The target is the type 3 secretion system pilotin from Pseudomonas aeruginosa.

Target sequence: QPAPMSPKVTVGGSVGGVSLQARQAQLRLRLYAVVQGRMQTIAERRYRVSGLPLRYAFDLEVDRLEGEALYLRTELSWVGVAAVQASAWQQVAAGVDERVRLVRRDCFPNCTAARPEERSGND

Starting minibinder sequence: MRKYLFIDLDENREYEFDDEREFLRFARRRRREVSDADIDRLLPLSRDEGDEVFEMYSFEEIRRRLQ

In silico complex, binder last:
């Protein structure tokens, strides 16, 4: 029997939860798969936007998924400013309209450094 | 340098640590605050700076390392 090419599935949906007030921003979406106790980026998308909601999609070969848990990390930053202003983490599945609700950092909209503050973990 | 990351999917938050013991204690505390049914909503991770792949911890492993 012939082996067909791998079919594709979509992980996609919309991103919202904050107002951009027409300010130019970049969304960075990273899709992770957990394989044998390791979480690895399997796809990334970047969008330049001045408003939300944004529709996003990852079209993936089914072989890449193999039934593993998928997680989506979404980060919003202003164009020209590296610091993340709002973000979200969630478990996702192919074939589901996955809505992302960004959560603003405490410094929003004025986060300045990529790591403006870290937890004080070292004694 | 090893970095530790704890993700709480219900809070939609990540916590970063430089110190392994602080990370392990934090993870143990958070585990105690959720039911067994919710354990999958907590992701304890680590990697060396610059690595592309996170190692994921089980909570059994976390308990063992704190003994």
């Amino acid at each position: 029997q012939p082996a067909p090419m791998s079919p594709k599935v979509t992980v996609g949906g919309s991103v919202g939860g904050v107002s951009l007030q027409a300010r130019q921003a970049q969304l960075r979406l990273r899709l992770y798969a957990v394989v044998q106790g390791r979480m690895q980026t399997i796809a990334e998308r970047r969008y330049r936007v001045s408003g939300l909601p944004l529709r996003y999609a990852f079209d993936l070969e089914v072989d890449r998924l193999e039934g593993e848990a998928l997680y989506l990390r979404t980060e919003l930053s202003w164009v020209g400013v590296a610091a993340v202003q709002a973000s979200a983490w969630q478990q996702v599945a192919a074939g589901v309209d996955e809505r992302v609700r960004l959560v603003r950092r405490d410094c929003f909209p004025n986060c300045t450094a990529a790591r403006p503050e870290e937890r004080s973990g070292n004694d | 340098m090893r970095k530790y990351l704890f993700i709480d999917l219900d809070e939609n938050r990540e916590y970063e640590f430089d110190d392994e013991r602080e990370f392990l204690r934090f993870a143990r505390r958070r585990r105690r605050e959720v039911s067994d049914a919710d354990i999958d909503r907590l992701l304890p991770l680590s990697r060396d700076e610059g690595d592309e792949v996170f190692e994921m911890y089980s909570f059994e492993e976390i308990r063992r390392r704190l003994q």

All structures and binding effects described here are computed predictions, not experimental findings.

## Trial 1: R25E

Problem: If R25E goes into the binder, is the modelled complex more or less stable?

Solution: Less stable, so the starting design remains the parent. Position 25, in the binder's first helix, makes no lasting contact with the target as either arginine or glutamate. Yet the binder shifts: its L9 leaves target Y71 and Q90, and its L45 leaves target M39, while its N12 and R13 find new polar partners. The charge reversal seems to act indirectly.

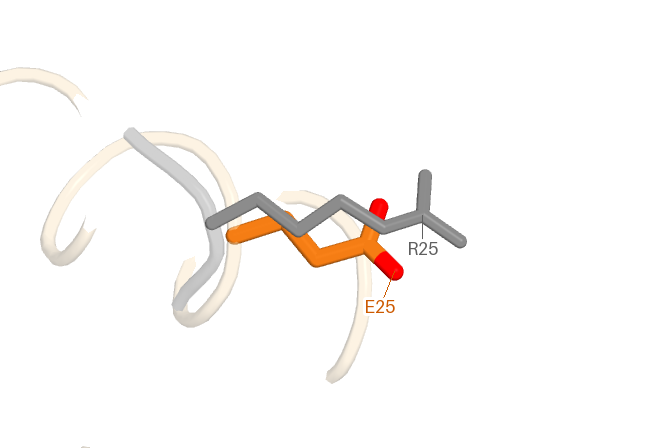
R25E, with no target residue near enough to draw; close-ups show the old side chain in gray, the new in orange and target residues in blue. The close-ups each come from a single predicted structure, whose polar contacts are dashed; only those that persist from model to model count as bonds in the text.

## Trial 2: D19T/E49D/E55S

Problem: Is the D19T/E49D/E55S variant likely to gain or lose affinity?

Solution: It is predicted to gain slightly, and it becomes the parent. Binder loop positions 19 and 49 have no persistent target contact before or after. On the fourth strand, E55 gives up a salt bridge with target R38, and the smaller serine only grazes target G37. That bridge appears dispensable, though no single change can take the credit.

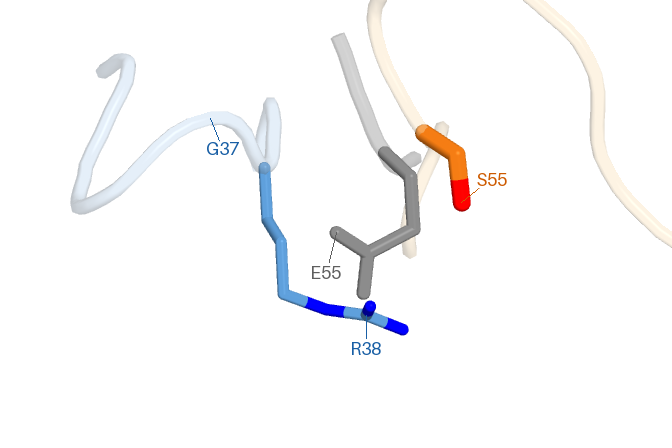
E55S with target G37 and R38.

## Trial 3: V53D

Problem: Tell me whether V53D compromises predicted binding.

Solution: It doesn't; the model has binding strengthen, and V53D is carried forward. In this binder loop, valine rests against target R38 and Q40. Aspartate keeps the Q40 contact and hydrogen-bonds to the backbone of target T41, while the backbone of neighbouring binder E52 also bonds to T41. A short hydrogen-bond acceptor probably helps fasten the loop to this target strand.

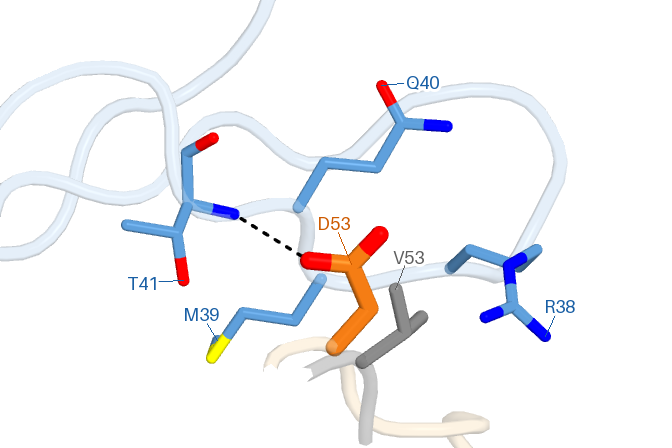
V53D with target R38, M39, Q40 and T41.

## Trial 4: R13E/E16R/D49E

Problem: Where does R13E/E16R/D49E belong: stronger binder, weaker binder, or no change?

Solution: Weaker binder, by prediction, so the parent stays. On the binder's second strand, position 13 trades a faint contact with target D123 for one with S120. Position 16 goes from skimming the target to lying against its E117 and pairing backbones with its E118, but the new arginine sits near the similarly charged target R73. Binder E14 also stops packing against target W89, while loop position 49 stays uninvolved. Repulsion and lost packing may both matter, but the changes cannot be separated.

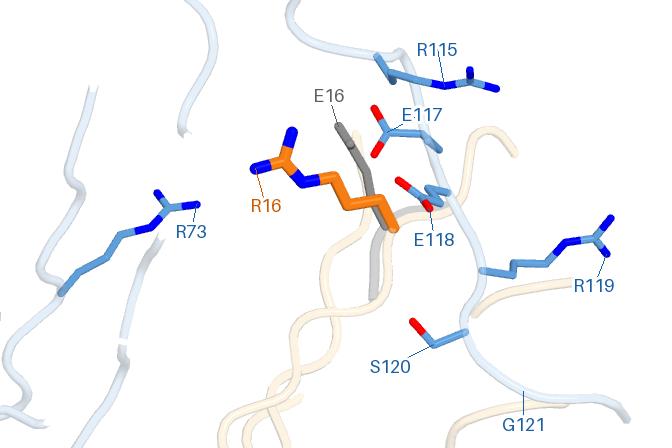
E16R with target residues including R73, E117 and E118.

## Trial 5: S55P

Problem: Does S55P enhance binding to the target?

Solution: No, it greatly reduces predicted binding, and serine stays. Binder S55 brushes target G37 and R38, whereas proline packs against R38. Consider the neighbours, though: binder F54 and M56 form backbone hydrogen bonds with target M39 and G37. Proline lacks an amide hydrogen and restricts the backbone, so it plausibly strains this strand.

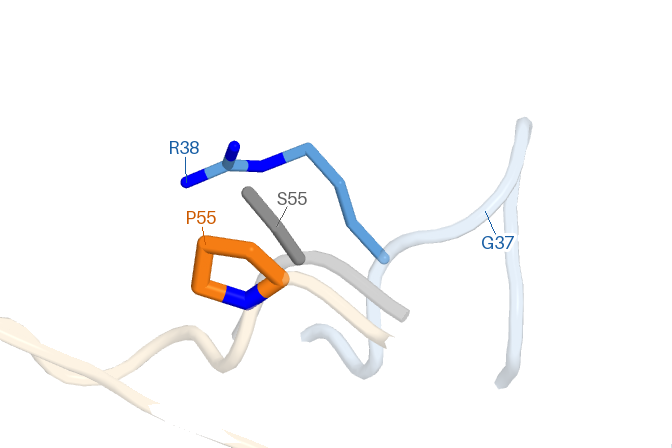
S55P with target G37 and R38.

## Trial 6: F54Y

Problem: With F54Y in the binder, would the complex be more or less stable?

Solution: Probably less stable in the model, so F54 is retained. Both rings, on the binder's fourth strand, lie against target Y32 and M39, and the backbone pairing with M39 survives. Tyrosine even reaches target W89. Its hydroxyl may be costly to bury, but these contacts do not clearly explain the result.

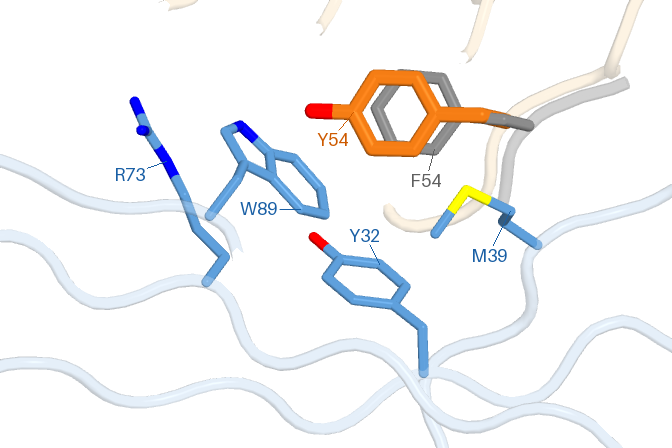
F54Y with target Y32, M39, R73 and W89.

## Trial 7: L9H/D40V/D49E

Problem: Assess whether L9H/D40V/D49E is likely to gain or lose affinity.

Solution: It is predicted to lose a great deal and is set aside. In the parent, loop residue L9 nestles against target Y71, W89 and Q90. Binder D40, in the second helix, just reaches Y71, and binder D49 has no regular partner. The variant cannot be placed reliably on the target. Putting polar histidine against an aromatic patch is a reasonable suspect, but it is not tested alone.

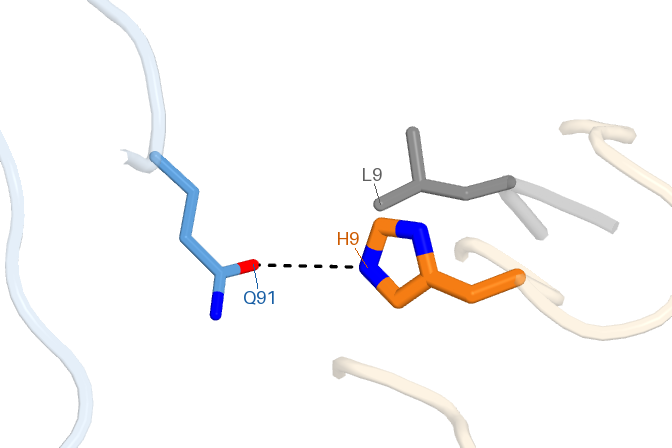
L9H with target Q91, the old binder overlaid on the new pose.

## Trial 8: I7V

Problem: Does I7V compromise binding?

Solution: It doesn't; predicted binding is stronger, and the variant becomes the parent. On the binder's first strand, isoleucine and valine both pack against target W89. Valine keeps the branched shape that suits a strand with one carbon fewer. It may fit more comfortably, although the unchanged contact leaves the gain unexplained.

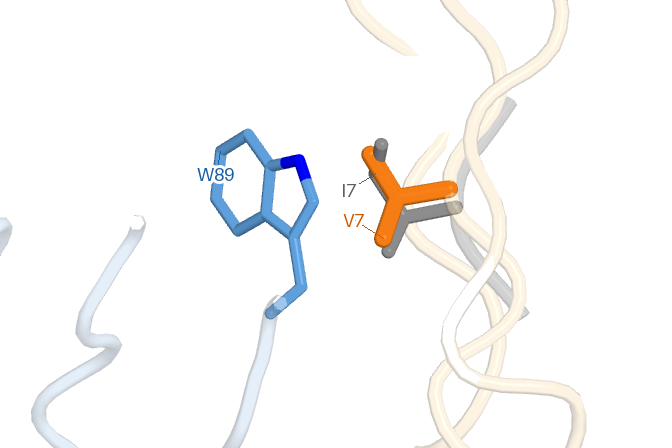
I7V with target W89.

## Trial 9: D51I

Problem: Sort D51I into a bin: stronger binder, weaker binder, or no change.

Solution: Essentially no predicted change, so the parent stands. Neither residue at this binder loop position holds on to the target. Elsewhere, binder M1 and K3 meet target R119, and binder E52 loses its backbone bond to target T41, with little apparent net effect.

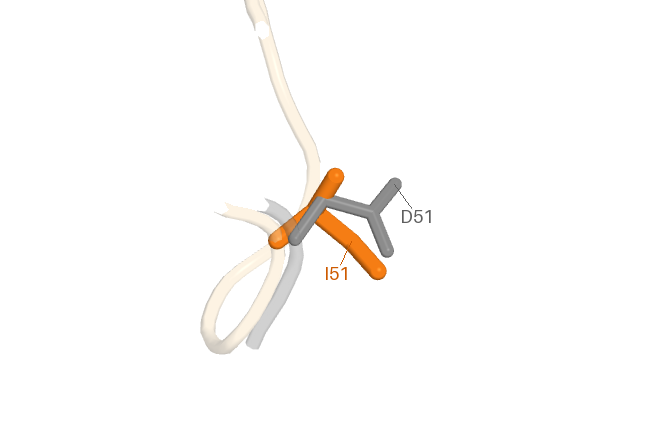
D51I, with no target residue close enough to show.

## Trial 10: E22W

Problem: Does the E22W variant bind the target more strongly?

Solution: No, computed binding is far weaker, and the change is dropped. E22, in the binder's first helix, has no sustained target contact, and the tryptophan variant yields no trustworthy bound arrangement. The contacts offer no explanation; a bulky ring might disturb the binder's own fold.

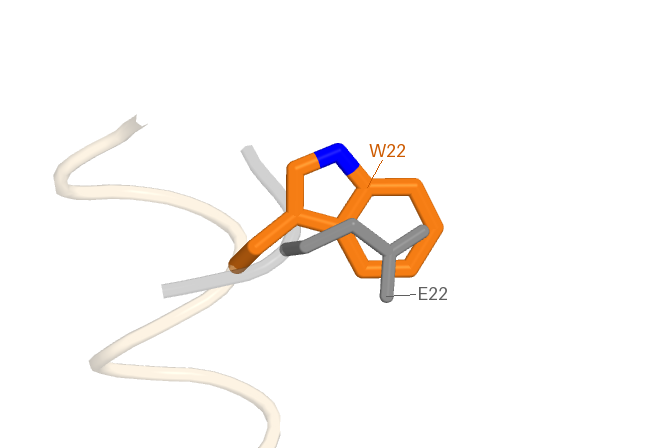
E22W, the old binder overlaid on the new pose, with no target residue in drawing range.

## Trial 11: R29T

Problem: If R29T goes into the binder, is the complex more or less stable?

Solution: About equally stable by prediction, and the parent is kept. Neither arginine nor threonine at this first-helix position engages the target consistently. Binder E14 exchanges proximity to target E75 for proximity to E117 and E118, perhaps swapping one source of repulsion for another.

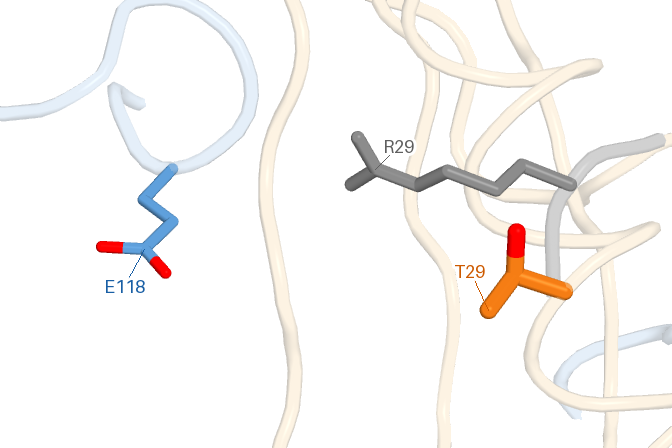
R29T with target E118.

## Trial 12: F17Y

Problem: Should we expect F17Y to gain or lose affinity?

Solution: Likely neither; predicted affinity holds, and F17 stays. On the binder's second strand, phenylalanine grazes target R119, whereas tyrosine leans on target N122. Binder E16 gains a salt bridge with R119, but binder D53 loses a hydrogen bond to target T41. Gains and losses may roughly cancel.

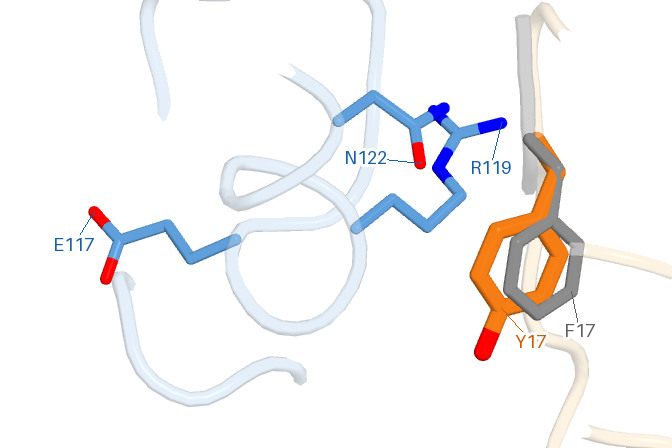
F17Y with target E117, R119 and N122.

## Trial 13: V7W

Problem: Tell me whether V7W compromises binding.

Solution: Yes, predicted binding is severely compromised, so valine stays. Binder V7 sits against target W89, and with tryptophan there the model finds no dependable placement. Valine does better than isoleucine and tryptophan does far worse than valine, which suggests limited room at this first-strand position.

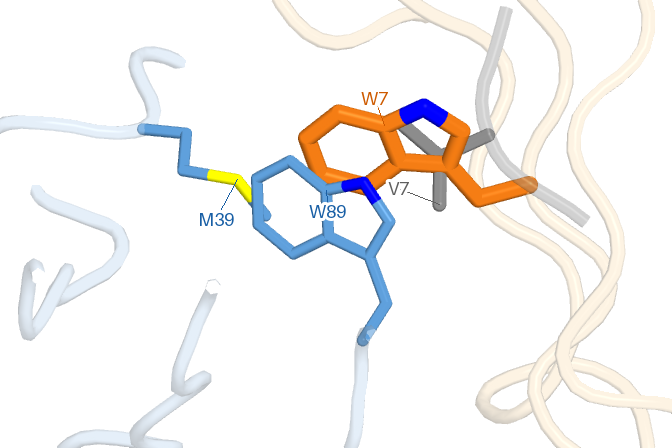
V7W with target M39 and W89.

## Trial 14: E14D

Problem: Does E14D give a stronger binder, a weaker binder, or no change?

Solution: No appreciable change is predicted, and the parent keeps E14. On the binder's second strand, aspartate preserves glutamate's salt bridge with target R73, along with its hydrogen bond and packing with target W89. The binder shifts and its N12 loses contacts, but the shorter acid apparently does much the same job.

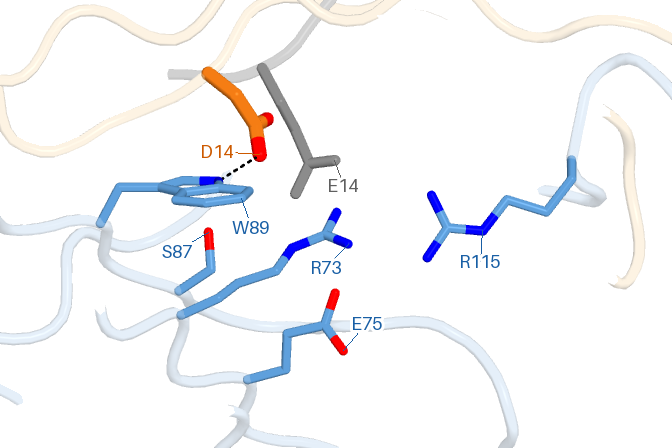
E14D with target R73, E75, S87, W89 and R115.

## Trial 15: E14I

Problem: Does E14I enhance binding?

Solution: No, it sharply reduces predicted binding and is not kept. The variant's position on the target is too uncertain to read contacts from. Isoleucine can supply neither binder E14's salt bridge with target R73 nor its side-chain hydrogen bond to target W89. Since aspartate is tolerated, the carboxylate seems to be what matters, despite the nearby negative charge of target E75.

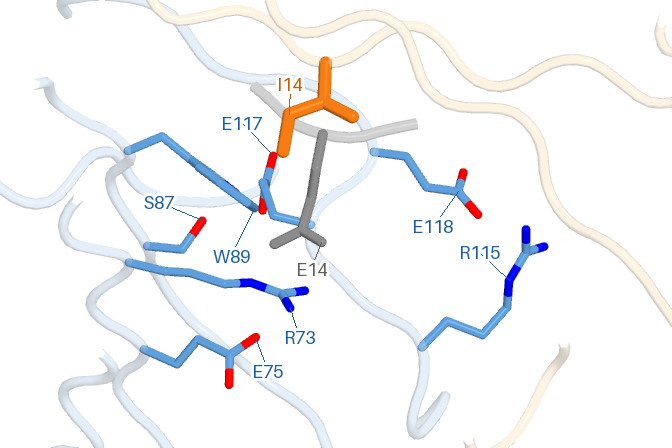
E14I with target residues including R73, E75 and W89.

## Trial 16: L43K

Problem: Would L43K make the complex more or less stable?

Solution: Probably less stable, as modelled, so leucine remains. On the binder's third strand, L43 contacts target M39 and Y71. Lysine keeps both and adds a hydrogen bond to Y71. However, the binder moves, its K3 approaches the positive target residues R73 and R115, and its D53 loses a hydrogen bond to target T41. A charge may be poorly suited to this largely nonpolar patch.

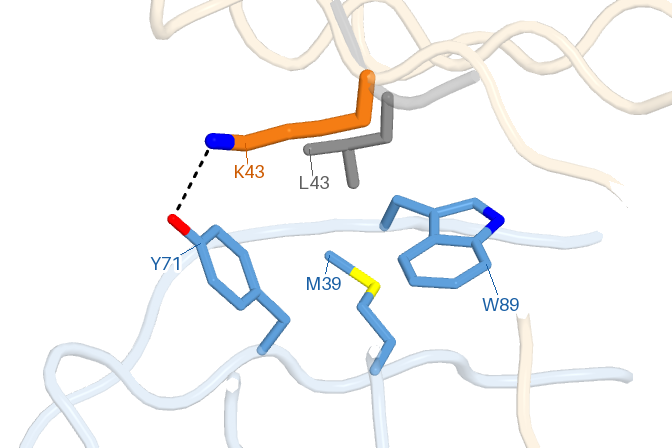
L43K with target M39, Y71 and W89.

## Trial 17: D51N

Problem: Assess whether D51N is likely to gain or lose affinity.

Solution: Likely neither; computed affinity is about the same, and the parent is unchanged. Binder D51 has no lasting target partner, and asparagine only brushes target R38. Together with D51I, this suggests that the loop position needs no particular charge or polarity.

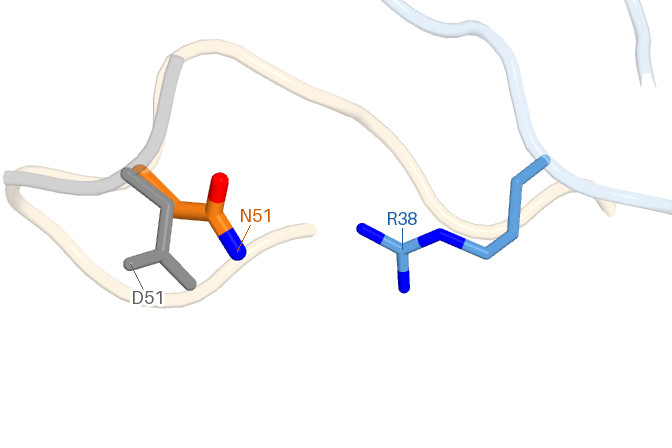
D51N with target R38.

## Trial 18: D53Y

Problem: Is binding compromised by D53Y?

Solution: Yes, and heavily so in the prediction; aspartate stays. Binder D53 lies against target Q40 and hydrogen-bonds to both the backbone and side chain of target T41. With tyrosine, no convincing bound pose emerges. Valine also lacks those bonds yet allows a defined pose, so the ring's bulk may add to the cost.

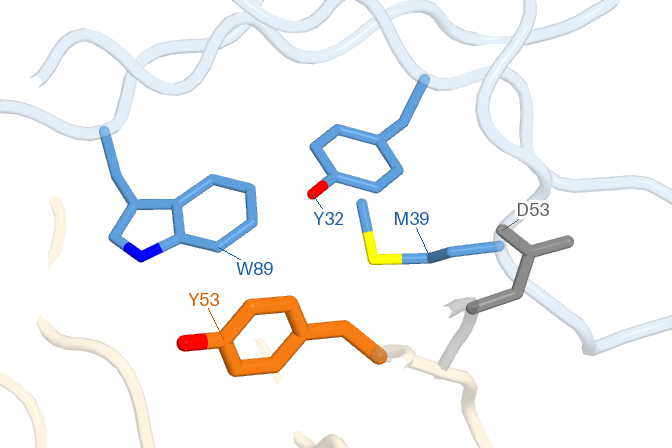
D53Y with target Y32, M39 and W89, the old binder overlaid on the new pose.

## Trial 19: N12S

Problem: Which bin takes N12S: stronger binder, weaker binder, or no change?

Solution: A slightly stronger binder by prediction, and the change is kept. On the binder's second strand, N12 touches target A88 and V103 and hydrogen-bonds to the backbones of target W89 and R101. Serine retains only the W89 bond, while binder M56 gains packing against target G37 and M39. The smaller residue may let the binder settle a little better.

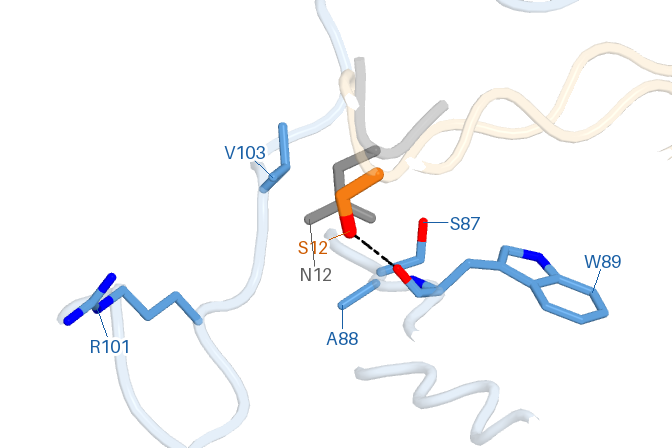
N12S with target S87, A88, W89, R101 and V103.

## What the target wants

The best design carries I7V/N12S/D19T/E49D/V53D/E55S. It is predicted to bind far better than the starting design, with a confidently modelled interface.

Final sequence: MRKYLFVDLDESREYEFDTEREFLRFARRRRREVSDADIDRLLPLSRDDGDEDFSMYSFEEIRRRLQ

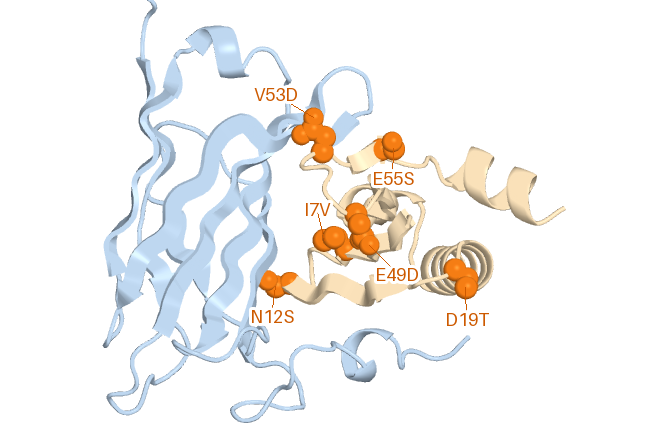
The final complex, with the target in pale blue, the binder in pale orange and side chains that differ from the start as orange spheres.

Around target W89, Y71 and M39, the predictions favor nonpolar binder residues: a compact valine at 7 and probably leucine over lysine at 43. Binder L9 and L45 also cover this surface, though neither is tested alone. Beside them, the favored binder has an acid at 14 to link target R73 and W89 and, by a slight margin, serine at 12 to bond with the W89 backbone.

Along target G37 to T41, the predictions favor a binder strand that pairs through the backbones of F54 and M56, with phenylalanine probably preferable to tyrosine at 54. Serine suffices at binder position 55, and aspartate at 53 extends the hydrogen bonding to target T41.

The predictions disfavor bulky aromatics at binder positions 7 and 53, proline at 55 and a hydrophobic replacement for the acid at 14. Positions without direct contacts also deserve care: the binder tolerates D51I, D51N and R29T, but R25E lowers predicted binding and E22W lowers it greatly.